# Nanobody mutants at a site on an ArsR family regulator

An arginine projects from a strand of the target, an ArsR family transcriptional regulator from Micrococcales, at a site that also includes a short loop and its flanking helices. The binder is a nanobody, and each mutant is compared with the baseline, the best design up to that point. All structures and effects are computed, and none has been confirmed by experiment.

Target sequence: MDESFDGAKIYRVLANDTRREILELLREPLKHFDNDKYLGYGLAIEGGICVQDIQRSLNISQSVASTYLKSMQDAGLLLSYRAGRWTYYRRDEKGIGAFSDWVRKTL

Starting nanobody: EVQLVESGGRLVRTGGSLRLSCAASGFTSSIHVMGWFRQAPGKEREVVAAIDLSEGIAWHADFVKGRFTISRDNAKNTVYLQMNSLKPEDTAVYYCAALREDFLVLLPENYDYWGQGTQVTVSS

The two are predicted to dock like this:
């Protein structure tokens, strides 16, 4: 357990329905996104989903998607990676697990 | 400055099992993804499985369909490939590879370090 962990920050980020929906989409990328597209780029879809695909799946603006994904990453809920000019996001299971443990111990 | 040494390749019968190991040495803190590739005579090298060393997120090619499992032991700087239900078409030289990027890349030309390979032969 990381002593610098800030569960309250994560709790505030997750108060938004759309940000929780992002976590649900990313739990099962093969169910919600086009695996053949990712394989064609030489990428494992399990390693991350690009911002554009997340944006389109939720039918939200690019600015909303980018802002939400960045805030979730800053809170430790997502990891991001760049491949060329594209940014890809996946769940940070260590951060999500730490939040689950924090909830059990403090609430 | 990273060296990869594969071991465990041998002759096995169809239906048998085999576990390959790849030990990394040198500047191992710089690598974040490791993968197994294979190359049969006259064929191109192809990805079998890859794993993220930090979180253990794994990817397996469809042609191994749950028969092969990649795993890691970070304390030993080693990854494994458990190979079950082996078939003659699995006969190949198996290569371990490592990548400095922490994203699951599946293309052999993007991997930074390679082992010398270990021969797996599956007899009828």
């Amino acid at each position: 357990m990381d002593e610098s962990f800030d569960g309250a920050k994560i709790y505030r980020v997750l108060a938004n329905d759309t940000r929780r929906e992002i976590l649900e989409l990313l739990r099962e990328p093969l169910k919600h996104f086009d695996n053949d597209k990712y394989l064609g780029y030489g990428l494992a879809i399990e390693g991350g989903i690009c911002v554009q695909d997340i944006q389109r799946s939720l039918n939200i603006s690019q600015s909303v998607a980018s802002t939400y994904l960045k805030s979730m990453q800053d809170a430790g809920l997502l990891l991001s990676y760049r491949a060329g000019r594209w940014t890809y996001y996946r769940r940070d299971e260590k951060g999500i697990g730490a939040f689950s443990d924090w909830v059990r111990k403090t609430l | 400055e990273v060296q990869l040494v594969e071991s465990g390749g041998r002759l096995v019968r169809t239906g048998g099992s085999l576990r390959l190991s790849c030990a990394a040495s040198g500047f191992t803190s710089s690598i974040h993804v490791m993968g197994w590739f294979r190359q049969a005579p006259g064929k191109e090298r192809e990805v079998v499985a890859a794993i993220d060393l930090s979180e253990g997120i794994a990817w397996h090619a469809d042609f191994v369909k749950g028969r092969f499992t990649i795993s890691r032991d970070n304390a030993k700087n080693t990854v494994y490939l458990q190979m079950n239900s082996l078939k003659p078409e699995d006969t190949a030289v198996y290569y371990c590879a490592a990548l400095r990027e922490d994203f699951l890349v599946l293309l052999p030309e993007n991997y930074d370090y390679w082992g010398q390979g270990t021969q797996v032969t599956v007899s009828s």

Numbering is sequential along each chain and follows no antibody scheme. In the starting complex, the binder's CDR2 loop meets the arginine, R90, while CDR3 lies along the target loop G42 to A44 and reaches target Y81.

## 1. F103→K

The first mutation replaces binder F103, a CDR3 residue resting against target L43, G47, Y81 and Y88, with lysine. The sequence containing F103→K is predicted to bind more loosely, and the baseline stands. No reliable pose emerges, so the loss of aromatic packing is only a possible cause.

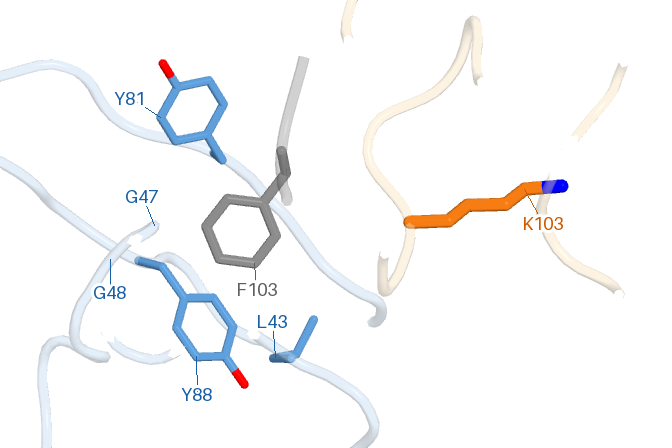
F103→K is overlaid on the baseline pose, with the old side chain gray, the new one orange and target L43, G47, Y81 and Y88 blue. The close-ups each come from a single predicted structure, whose polar contacts are dashed; the description keeps to bonds found in a majority of the models.

## 2. D52→L

Leucine replaces binder D52, which forms a salt bridge from CDR2 to target R90. This mutant is predicted to bind far more strongly and becomes the baseline. L52 lies against R90, while binder D102 gains a salt bridge to it. The arginine may be better served by this arrangement, with a nonpolar neighbor from one loop and a countercharge from another.

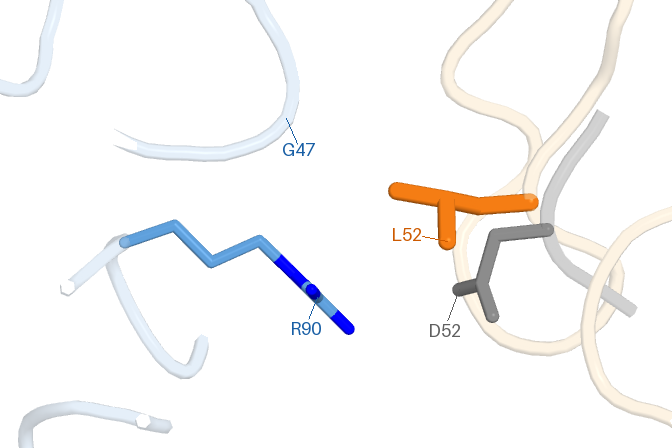
D52→L is shown with target G47 and R90.

## 3. F103→K

Lysine again replaces binder F103, which in the L52 baseline touches target L43, Y81, A83 and Y88. The mutant shows a large loss of predicted affinity and is set aside. Its placement is uncertain, but this background, too, appears to depend on the ring.

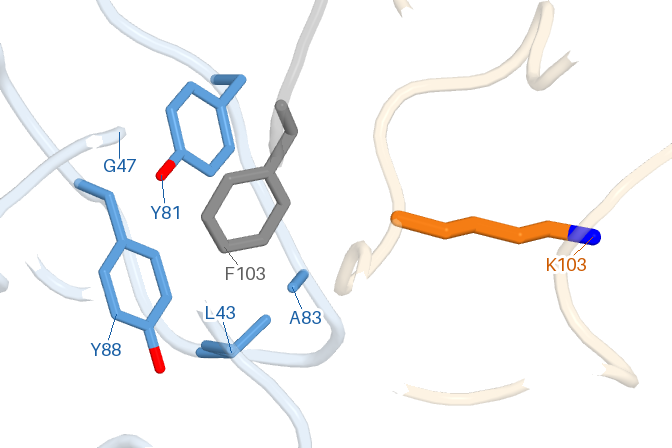
F103→K is overlaid on the baseline pose near target L43, Y81, A83 and Y88.

## 4. L106→Y

Binder L106 in CDR3 becomes tyrosine. The leucine contacts target G42, L43 and A44, and shares a backbone hydrogen bond with G42. The binder bearing L106→Y is expected to hold the target far less well, so leucine stays. No dependable pose results; the larger ring may not fit where the two backbones approach so closely.

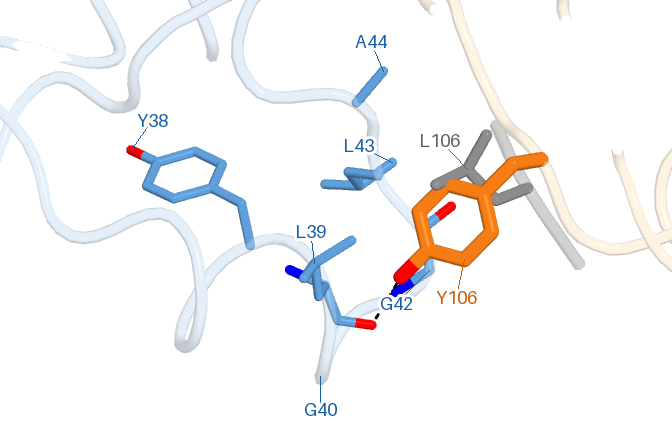
L106→Y appears beside target residues Y38 to G40 and G42 to A44.

## 5. L52→Q

Glutamine replaces binder L52, which rests on target R90. The computed effect on binding is detrimental, and leucine is retained. Q52 only grazes R90; elsewhere, binder E55 meets target E93, and binder F103 exchanges target L43 for G47 and G48. Since a neutral amide falls short, leucine probably contributes through its nonpolar surface, beyond simply removing the aspartate's charge.

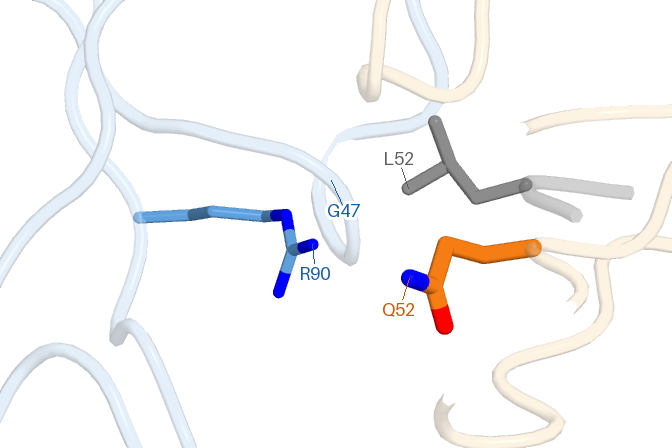
L52→Q is shown with target G47 and R90.

## 6. D102→F

Binder D102 in CDR3, which engages target R90 through a salt bridge and a backbone hydrogen bond, becomes phenylalanine. The resulting sequence is predicted to bind much more loosely and is dropped. It cannot be positioned with confidence, though leaving R90 without this countercharge is a plausible cause.

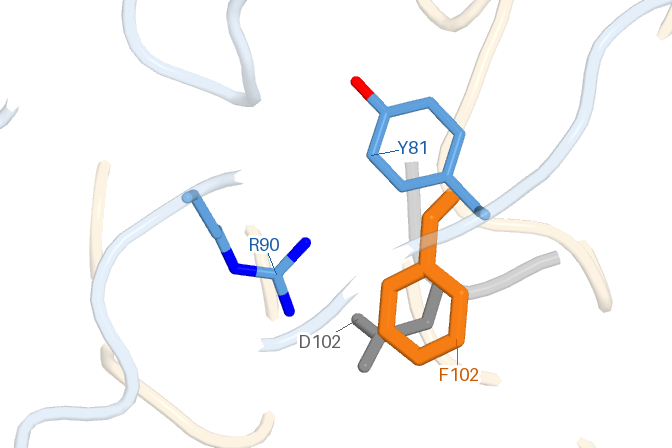
D102→F is overlaid on the baseline pose near target Y81 and R90.

## 7. L104→T

Threonine replaces binder L104, a CDR3 residue that covers target A44 and G47 and makes a backbone hydrogen bond with A44. As modelled, the variant binds far less strongly than the baseline, which is kept. Its pose is unresolved. A shorter, polar side chain that branches at the β-carbon could both lose packing and disturb the backbone pairing.

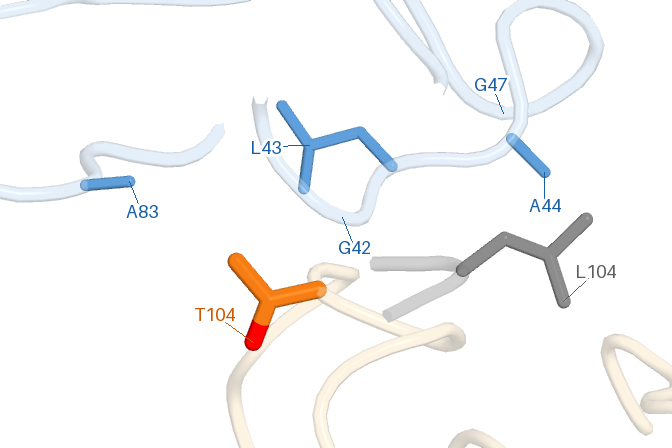
L104→T is overlaid on the baseline pose near target L43, A44 and G47.

## 8. L107→Y

Binder L107, which touches target G42 from CDR3, becomes tyrosine. Relative to the baseline, the mutant loses predicted affinity and is not carried forward. Y107 contacts target Y41 and G42 and hydrogen bonds to the backbone of G40. Binder F103 also gains target G47, and binder E55 no longer sits near the like charge of target D92. These seemingly helpful changes do not explain the loss.

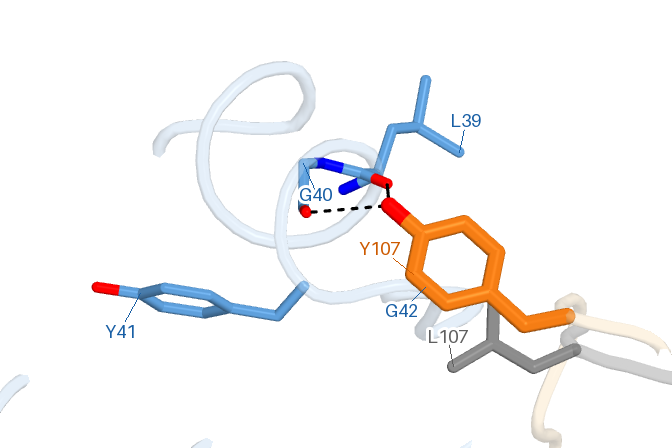
L107→Y appears beside target L39, G40, Y41 and G42.

## 9. V105→S

Serine replaces binder V105, a CDR3 residue in only marginal contact with target G42 and L43. The binder bearing V105→S is predicted to hold the target better and becomes the baseline. S105 makes equally faint contact, although binder E55 is no longer close to target D92. That separation also accompanies L107→Y, so it is not sufficient alone. Removing a β-branched side chain may let CDR3 settle more comfortably.

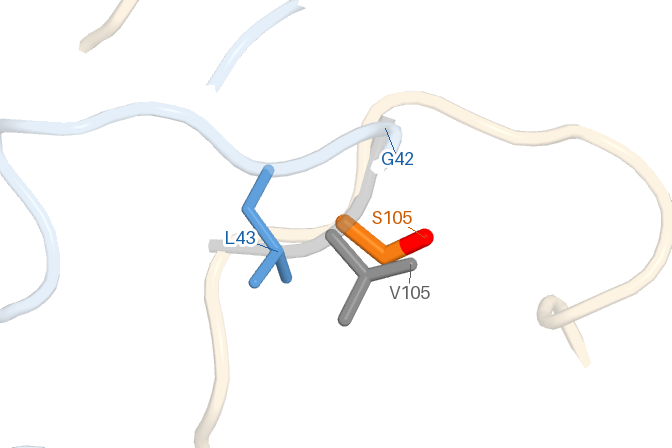
V105→S is shown with target G42 and L43.

## 10. S105→R

Binder S105, which skims target G42 and L43, becomes arginine. The predicted effect on binding is about neutral, and serine remains. R105 brushes the same residues along with target Y81 and A83, while binder F103 gains contact with target Y88. Small size is apparently not required here, perhaps because a flexible chain can turn toward solvent.

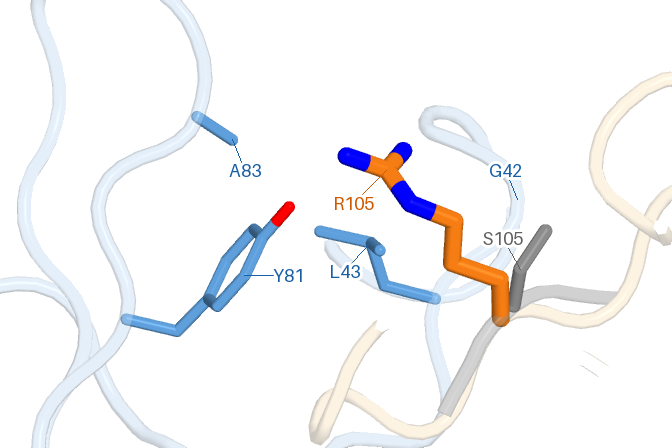
S105→R appears beside target G42, L43, Y81 and A83.

## 11. F103→K

Lysine replaces binder F103 in the baseline carrying L52 and S105, where the ring touches target L43 and Y81. This sequence is predicted to bind more tightly and becomes the baseline. K103 lies against Y81 alone, a pairing that could suit lysine's methylene chain and positive charge. Only V105→S separates this mutant from the third, so the value of lysine depends on position 105, possibly through the shape of the loop.

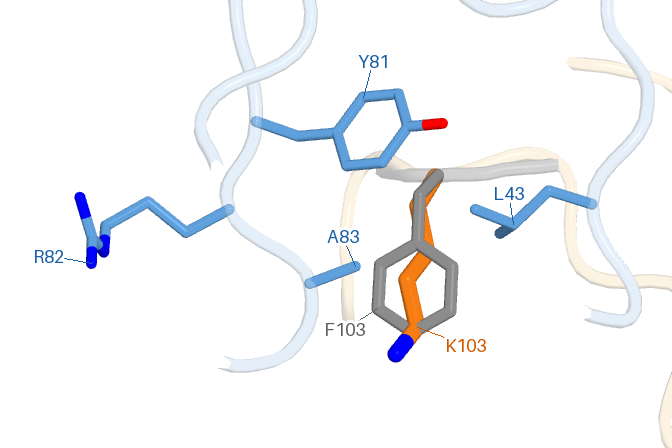
F103→K is shown with target L43, Y81, R82 and A83.

## 12. I57→T

Binder I57, which leans on target E46 from CDR2, becomes threonine. The variant is computed to bind about as strongly as the baseline, and isoleucine is kept. T57 preserves the E46 contact, suggesting that a smaller, more polar β-branched residue suffices.

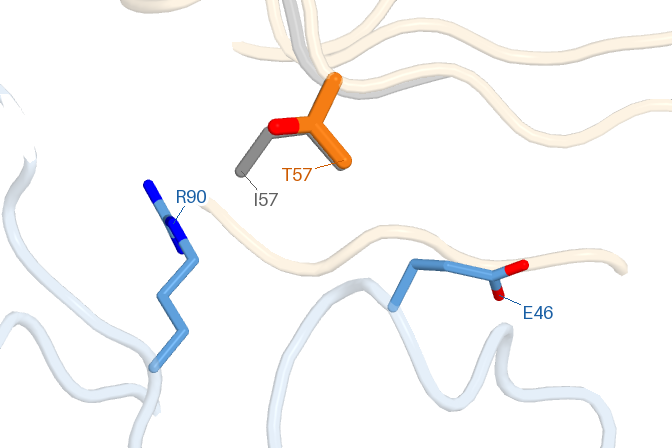
I57→T appears beside target E46 and R90.

## 13. W59→R

Arginine replaces binder W59, a CDR2 residue covering target L39 and A44. The mutant shows a large loss of predicted affinity, leaving the baseline unchanged. The pose shifts, and R59 scarcely reaches either residue. A charged, flexible chain is probably a poor substitute for the broad indole on this nonpolar patch.

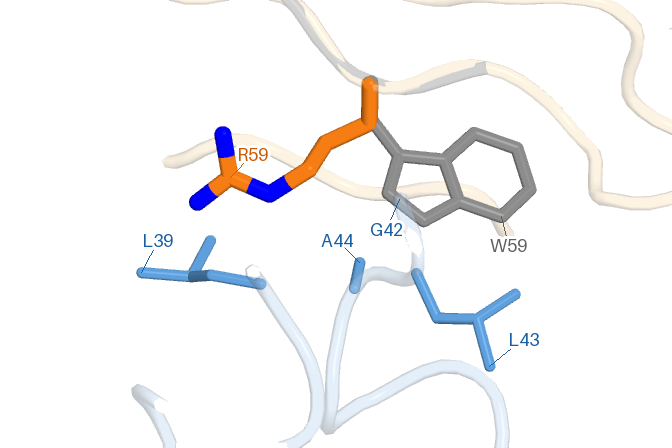
W59→R is shown near target L39 and A44, with the old binder overlaid on the new pose.

## 14. S105→I

Binder S105, still only brushing target G42 and L43, becomes isoleucine. This binder is expected to hold the target far less well, so serine stays. No trustworthy pose is obtained. Valine and isoleucine both trail serine whereas arginine matches it, which suggests that the loop tolerates length better than nonpolar β-branching.

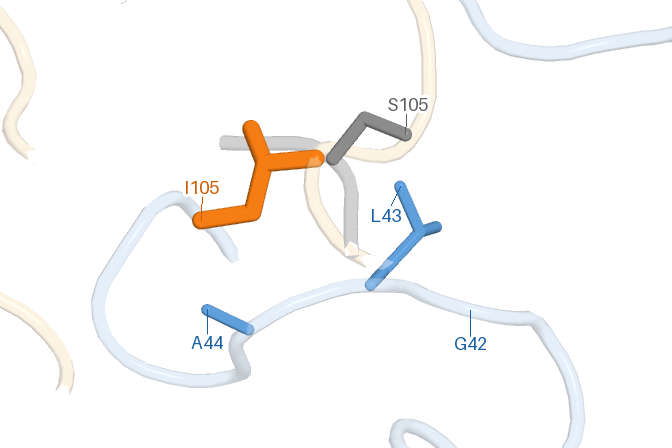
S105→I is overlaid on the baseline pose near target G42, L43 and A44.

## 15. I57→D

Aspartate replaces binder I57 at its contact with target E46. The modelled effect on binding is detrimental, and the mutation is discarded. D57 hardly meets E46, although binder L104 now touches that glutamate. Because threonine is tolerated, repulsion between carboxylates is a likelier cause than polarity alone.

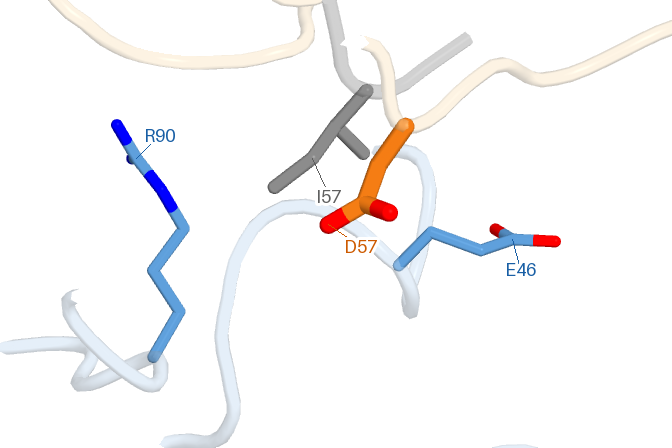
I57→D is shown with target E46 and R90.

## 16. L52→I

Binder L52, lying against target R90, becomes isoleucine. The sequence is predicted to bind with roughly unchanged tightness, and leucine is retained. I52 keeps the R90 contact, while binder E55 again approaches target D92. Either aliphatic isomer seems to provide a suitable surface.

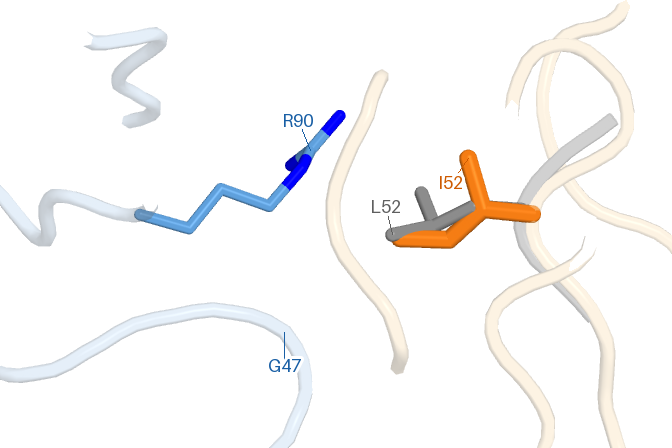
L52→I appears beside target G47 and R90.

## The resulting design and the preferences of the site

The best design carries D52→L + F103→K + V105→S. It is predicted to bind far better than the starting nanobody, and its interface is modelled with confidence.

Final sequence: EVQLVESGGRLVRTGGSLRLSCAASGFTSSIHVMGWFRQAPGKEREVVAAILLSEGIAWHADFVKGRFTISRDNAKNTVYLQMNSLKPEDTAVYYCAALREDKLSLLPENYDYWGQGTQVTVSS

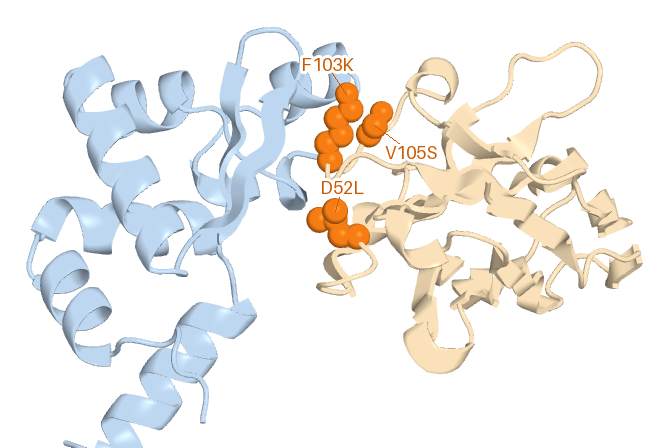
The final complex shows the target in pale blue and the binder in pale orange, with the side chains that differ from the start as orange spheres.

Around target R90, the predictions favor an aliphatic residue at binder position 52 and an acid at 102; binder E55 adds a salt bridge to R90 in the final complex. Along the target's G42 to A44 loop, they favor leucines at binder positions 104, 106 and 107, with the backbones of 104 and 106 hydrogen bonded to the target's. Binder W59 covers target L39 and A44, and either isoleucine or threonine at 57 suits target E46. Serine or arginine serves at binder position 105, and lysine at 103, against target Y81, is favored only in the background containing S105.

In the binder, the predictions disfavor aspartate or glutamine at 52, aspartate at 57, arginine at 59, phenylalanine at 102, threonine at 104, valine or isoleucine at 105, and tyrosine at 106 or 107.